# Nanobody variants against a putative Fis-like DNA-binding protein

The target is a putative Fis-like DNA-binding protein from Alphaproteobacteria, possibly a single domain of it.

Target sequence: MRQENNNLSKLITTCLQEYFKSLKGQAPAANLYENIIQTVEQPLISEILKLTDNNQRKAAEILGMNRNTLRKKMIALGLSSGHNTDKIHVLKKAS

Starting nanobody (VHH), numbered sequentially along the chain: QVQLVESGGGLVQAGGSLRLSCTASGRTSSIYSMAWFRQAPGKEREFLATVKWSDGKTYYMDSVKGRFTISRDKGKNTVYLQMDSLKPEDTAVYYCTARAEGFIYIRYWGQGTQVTVSS

Predicted structure:
Amino acid sequence: MRQENNNLSKLITTCLQEYFKSLKGQAPAANLYENIIQTVEQPLISEILKLTDNNQRKAAEILGMNRNTLRKKMIALGLSSGHNTDKIHVLKKAS
Amino acid sequence: QVQLVESGGGLVQAGGSLRLSCTASGRTSSIYSMAWFRQAPGKEREFLATVKWSDGKTYYMDSVKGRFTISRDKGKNTVYLQMDSLKPEDTAVYYCTARAEGFIYIRYWGQGTQVTVSS
């Protein structure tokens, strides 16, 4: 029997059910709402950045969000190199 | 499942420096990134900087770039925040966090350490 899991809603449900099973009856981690949102946001933004060849302006347009909003999310999610400063990026490159 | 212990906070004069440390324990193999936040009295919690655990890449908010440096020692499961050119407006409780991979990504929080910058 083949199981279809192409529906994003079903995938999220499955991940949550597996997370709850892993708790063995213990309470979920604090801030669960934000944890779920960031879990989804990370692959969403990452895939759109791949699609646009890291063009943040194009990515923001596709995502339907302000460029500054996208930049803040990318920083918090760790999705861009050194962002906002070439000095920091150059430091990483020197290693 | 991940515990975080911060140290290095304290009182410092404006223009001075402090180095915060945060050591992770527990299920540390799932750590994807570590980050620093702060919260000043009467203000919302503010994200400052993050470091990706696998490759050490760093990301900074504009408010602190050039003055603060985040780094990690993977072998010690420790993240650092070097704070230079401190200003009175940097006075806040500083929180270490770690994001861990799993069925969902979970962010764990330390208890926080007070940094007070006197003028």

All structures and changes in binding described here are computed predictions, not measurements.

## 1. D55Q

D55Q is favored by the calculation. Neither aspartate nor glutamine at this CDR2 position holds a steady contact with the target, but nearby binder K52 now packs against target G78 and hydrogen-bonds to its backbone. Removing a negative charge may free the lysine to reach the target. The edit is carried into the working design.

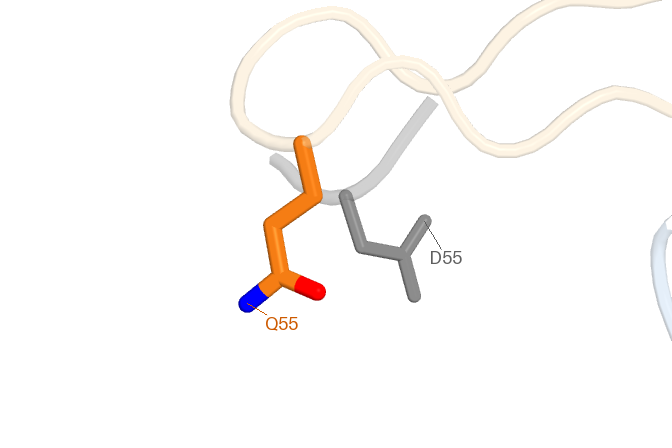
D55Q, with the old side chain in gray and the new in orange; target residues, blue in these close-ups, are too distant to appear here. These views use one predicted model apiece and draw its polar contacts as dashes; the discussion ignores those that don't recur across predictions.

## 2. I106F

Predicted binding is much weaker with I106F. In CDR3, I106 rests against target Y19, A29 and N35, whereas the phenylalanine variant cannot be placed reliably on the target. A rigid aromatic ring may be too large for this space. I106 stays.

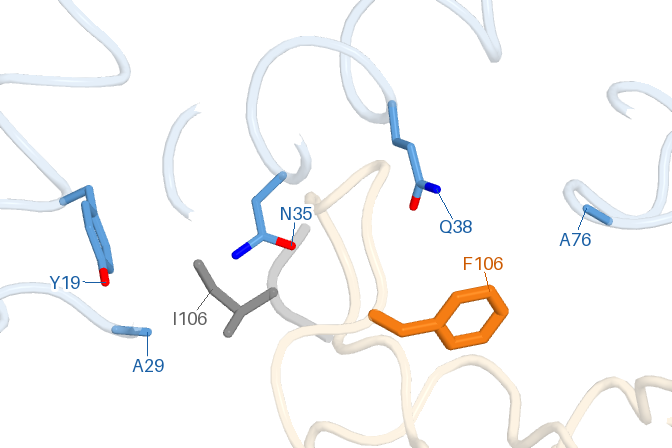
I106F laid onto the earlier design's pose, with target Y19, A29 and N35.

## 3. R99W

R99W ranks worse and is dropped. CDR3 residue R99 hydrogen-bonds to target Q42; tryptophan instead lies against target Q38 and L77, and the pose shifts. Binder R107 gains a hydrogen bond to the target A76 backbone, but binder F47 loses its packing on A76 and K52 lets go of target G78. The new contacts apparently do not repay those lost.

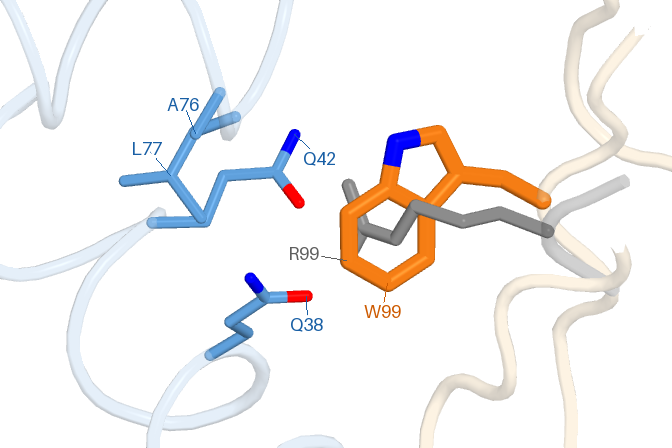
R99W with target Q38, Q42, A76 and L77.

## 4. T50S

T50S lowers the predicted affinity. T50, in CDR2, only grazes target I75 and A76, yet the serine variant has no dependable pose. Such light contact does not explain the result, although the threonine methyl group might support neighboring binder side chains. T50 is retained.

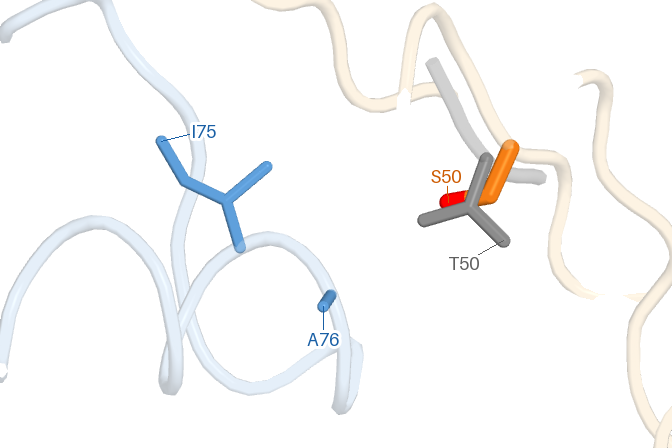
T50S with target I75 and A76.

## 5. I106T

The calculation strongly disfavors I106T, which is discarded. Threonine keeps the branched shape of isoleucine but is smaller and polar, and no convincing complex emerges. The surface formed by target Y19, A29 and N35 seems to need a nonpolar partner of the proper size.

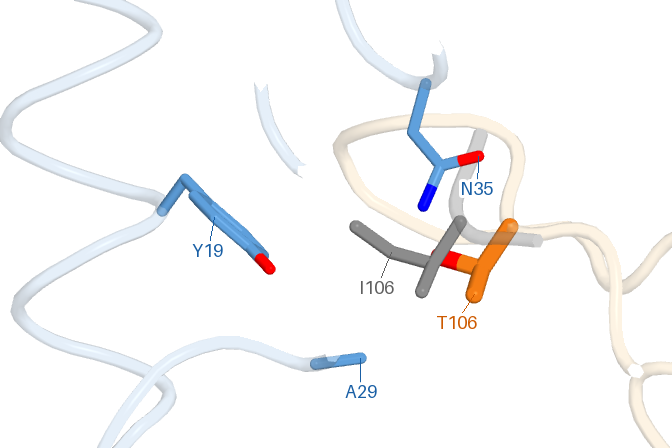
I106T with target Y19, A29 and N35.

## 6. Y32E

Y32E is expected to be a stronger binder. In CDR1, Y32 hydrogen-bonds to target Q42, while glutamate makes no lasting target contact. Binder K52 meanwhile moves its hydrogen bond from the backbone of target G78 to that of L77. The benefit is probably indirect, perhaps from removing a bulky ring or adding negative charge near the binder's basic residues. The working design becomes D55Q+Y32E.

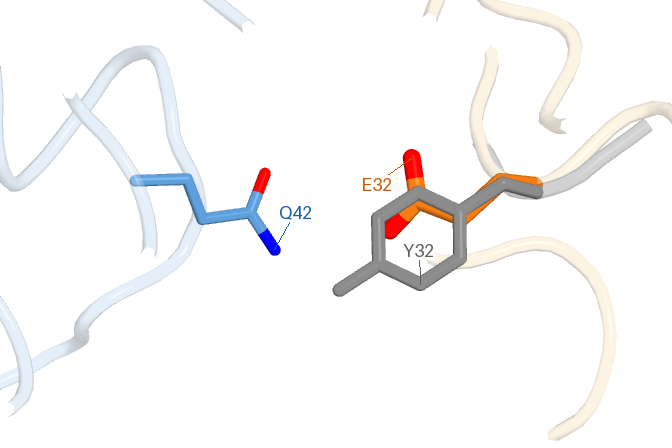
Y32E with target Q42.

## 7. R99A

Predicted affinity is lower for R99A. Alanine cannot replace the hydrogen bond to target Q42, and the binder shifts. Binder Y105 picks up target Q38, but K52 loses its bond to target L77, Y59 leaves target S80, and I106 leaves target A29. These scattered losses suggest that R99 helps set the binder's orientation. It is kept.

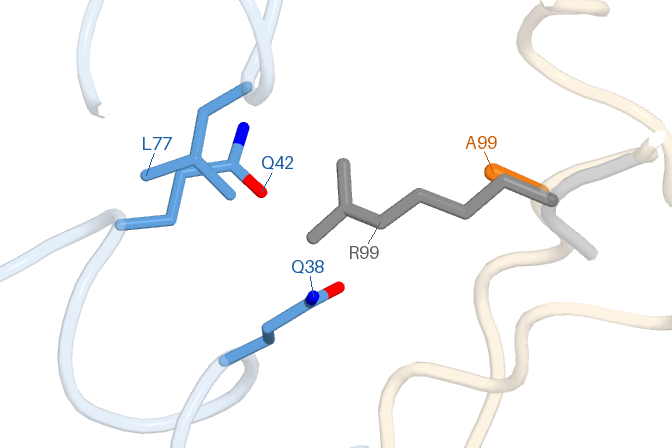
R99A with target Q38, Q42 and L77.

## 8. I106G

I106G ranks far worse. Glycine removes the side chain that meets target Y19, A29 and N35, and the binder finds no well-defined position. Lost packing and a more flexible CDR3 are both plausible causes. The working design is unchanged.

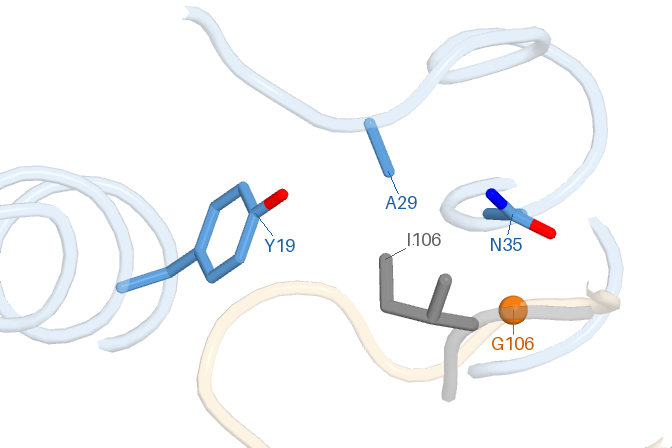
I106G laid onto the earlier design's pose, with target Y19, A29 and N35.

## 9. R99K

R99K leaves predicted binding about the same. Lysine preserves the hydrogen bond to target Q42, and binder Y59 adds packing against target I75. A long, flexible, positively charged donor appears sufficient here, whether it ends in an amine or a guanidinium group. With no clear gain, R99 remains.

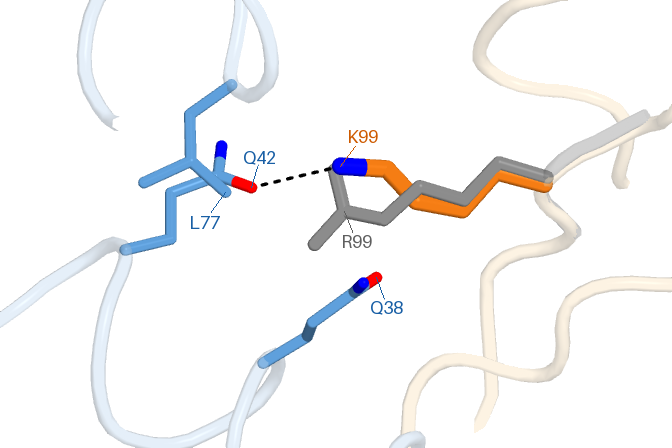
R99K with target Q38, Q42 and L77.

## 10. R99H

R99H is disfavored by the calculation and is not adopted. Histidine only brushes target Q38 and Q42, without arginine's hydrogen bond, and binder Y59 loses a hydrogen bond to the target G78 backbone. Although histidine can be a donor, it probably lacks the reach of arginine or lysine, and it is usually uncharged.

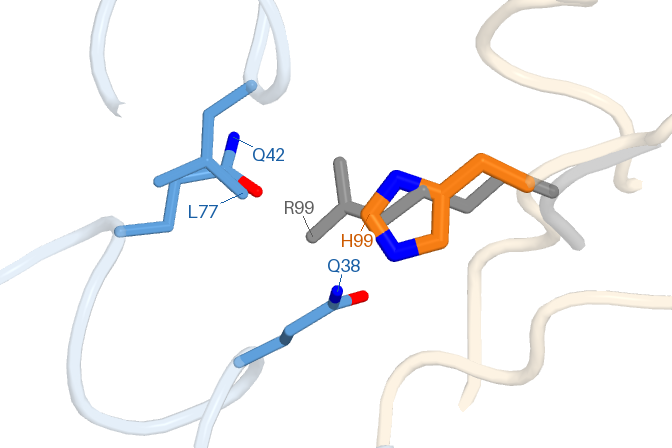
R99H with target Q38, Q42 and L77.

## 11. F103P

Predicted binding is stronger with F103P. In the working design, CDR3 residue F103 lies against target E18 and Y19; proline sits against C15 and E18. The adjacent binder I104 gains packing with target C15, L16 and N35, while binder Y105 gives up packing on target T39. The compact, rigid proline may shape the loop so that I104 settles more fully against the helices. The working design becomes D55Q+Y32E+F103P.

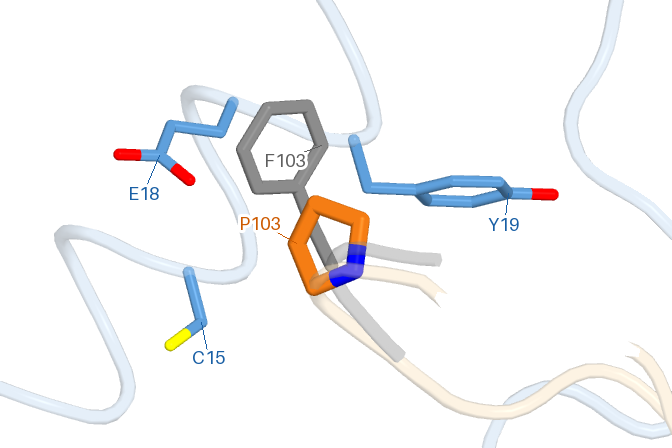
F103P with target C15, E18 and Y19.

## 12. K52L

K52L is expected to be a weaker binder. K52, in CDR2, hydrogen-bonds to the target L77 backbone and packs against G78, which leucine scarcely reaches. Binder P103 gains contact with target Y19, apparently too little to compensate. The exposed backbone where this target helix ends likely prefers a donor to a purely nonpolar side chain. K52 stays.

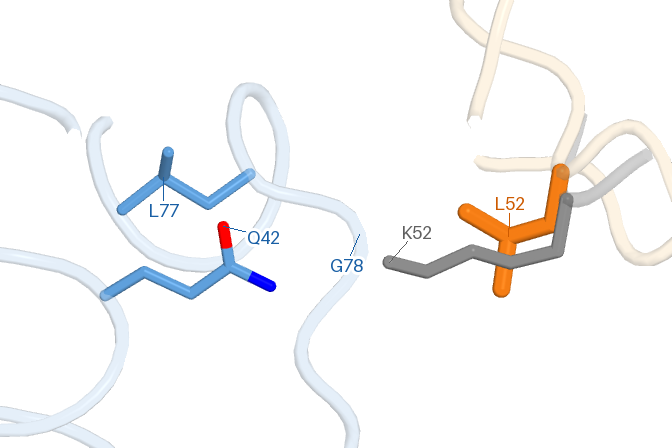
K52L with target Q42, L77 and G78.

## 13. E32H

E32H gives a much lower predicted affinity. Both residues make only marginal contact with target Q42, but the pose shifts and the hydrogen bond from binder K52 returns from the target L77 backbone to G78, as it was with Y32. Glutamate thus outranks both ring-bearing residues, perhaps through its charge or flexibility; direct contacts do not account for so large an effect. E32 is retained.

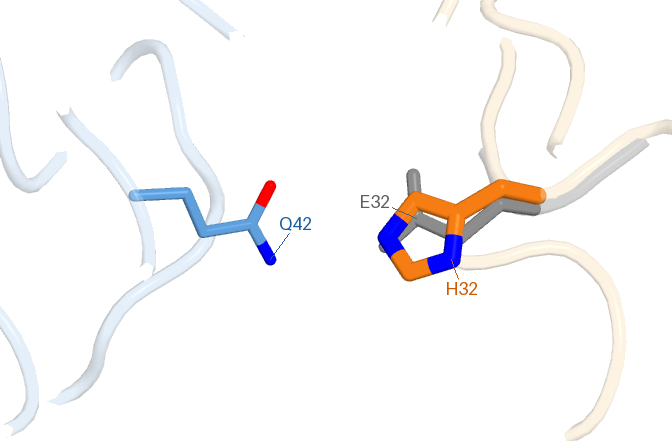
E32H with target Q42.

## 14. T58R

T58R ranks about level with the working design. The backbone of CDR2 residue T58 hydrogen-bonds to the backbone of target H83, whereas R58 has no persistent target contact. That bond, to a loop near the target's end, may therefore contribute little. The edit is not carried forward.

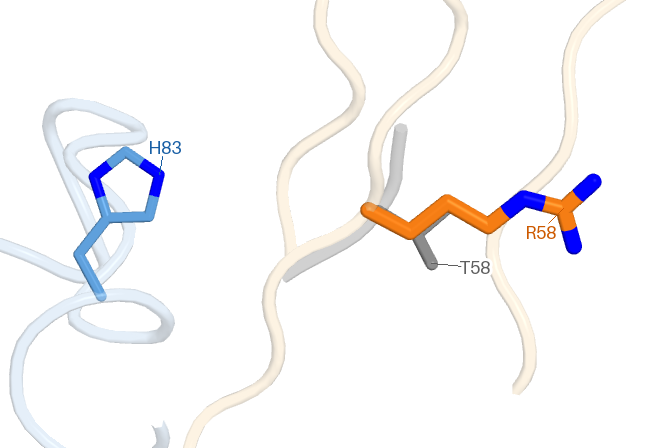
T58R with target H83.

## 15. I104Y

I104Y is strongly disfavored by the calculation. CDR3 residue I104 nestles among target C15, L16, N35 and I36, and with tyrosine the complex cannot be modelled with confidence. This largely nonpolar site probably has no room for a ring and its hydroxyl group. I104 is kept.

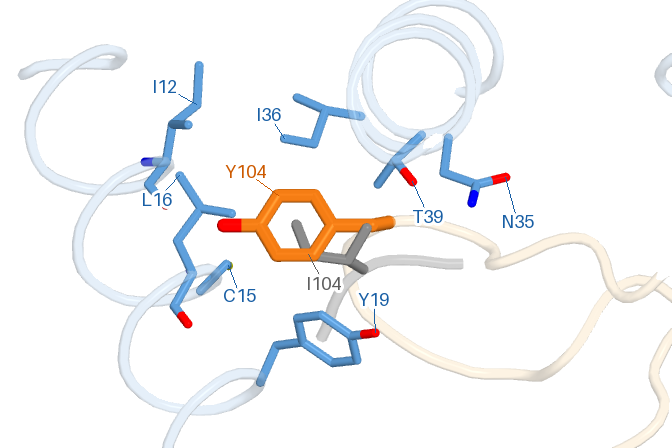
I104Y laid onto the earlier design's pose, with target C15, L16, Y19, N35 and I36.

## 16. Q55H

Predicted affinity is essentially unchanged by Q55H. Neither residue engages the target steadily. The similar result for these largely neutral side chains fits the idea that the earlier gain came from removing aspartate. Q55 remains in the working design.

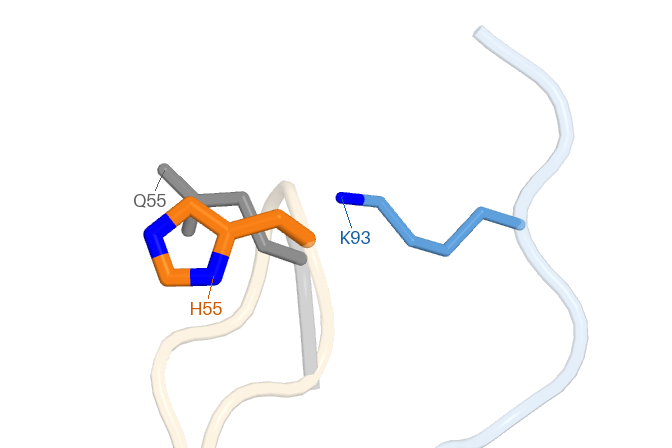
Q55H with target K93.

## 17. R99S

R99S makes predicted binding much weaker and is discarded. Serine loses the hydrogen bond to target Q42 and only skims Q38. As the pose shifts, binder P103 gains target Y19 and binder Y105 gains target T39, but I104 loses its packing on target L16 and N35. A short polar residue seems unable to hold CDR3 in place.

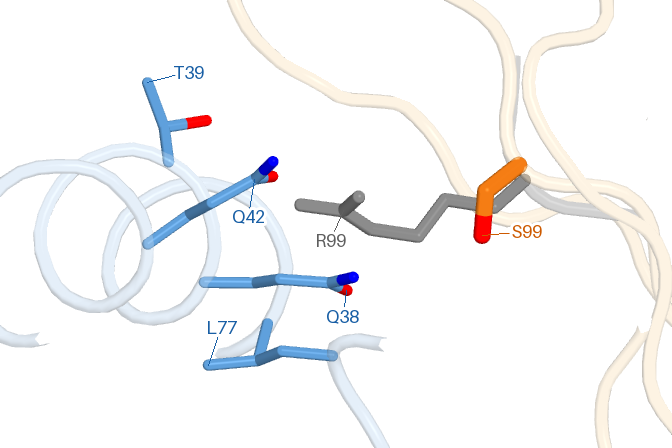
R99S with target Q38, T39, Q42 and L77.

## 18. T50I

The calculation neither favors nor disfavors T50I. Isoleucine packs against target G78, replacing threonine's faint contact with I75 and A76. Together with the serine result, this suggests that a β-branched side chain matters more here than a hydroxyl group. T50 stays.

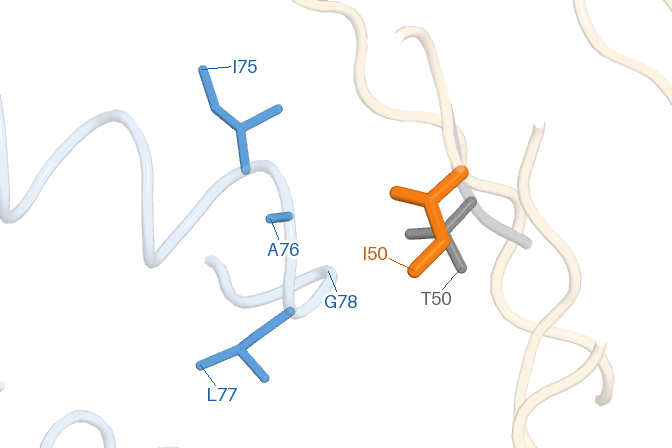
T50I with target I75, A76, L77 and G78.

## The resulting design

The best design is D55Q+Y32E+F103P. It ranks far better than the starting nanobody, and its predicted interface is moderately confident.

Final sequence: QVQLVESGGGLVQAGGSLRLSCTASGRTSSIESMAWFRQAPGKEREFLATVKWSQGKTYYMDSVKGRFTISRDKGKNTVYLQMDSLKPEDTAVYYCTARAEGPIYIRYWGQGTQVTVSS

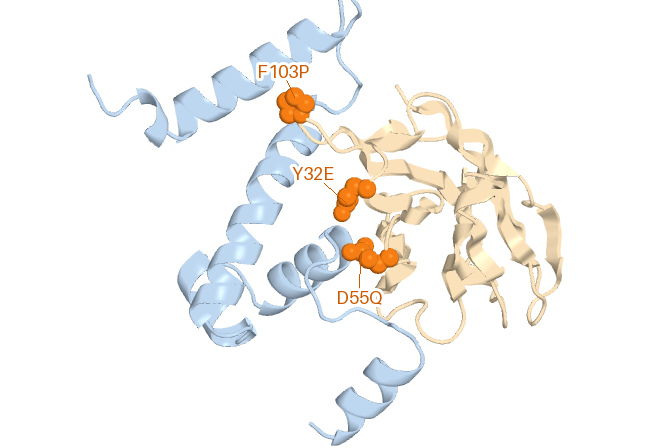
The whole final complex, with the target in pale blue, the binder in pale orange and side chains that differ from the start as orange spheres.

## What this target wants from a binder

The predictions favor an interface anchored by CDR3. Binder I104 packs against target C15, L16, N35 and I36, and I106 against Y19 and N35. Both sites appear to want a medium-sized aliphatic side chain: aromatic replacements are strongly disfavored at either, as are threonine and glycine at 106. Proline is preferred to phenylalanine at 103, and the backbones of binder Y105 and R107 hydrogen-bond to target T39 and N35, respectively.

Long, positively charged donors are favored at two binder positions. Arginine or lysine at 99 reaches target Q42, while shorter or aromatic residues rank worse. Lysine at 52 bonds to the target L77 backbone and outranks leucine.

The framework and CDR2 cover a further patch. Binder F47 and M61 pack around target I75, binder D62 forms a salt bridge with target R71, and binder K57 through Y60, with K65, meet the target loop from G78 to H83. Of these binder residues, only T58 is varied, with little effect, so the needs of the others are untested.

Positions with little direct contact also matter. The predictions favor glutamate over tyrosine or histidine at binder position 32, glutamine or histidine rather than aspartate at 55, and threonine or isoleucine rather than serine at 50. Extra packing alone does not ensure stronger predicted binding, and edits that gain it while losing the hydrogen bond from position 99 or 52 are best avoided.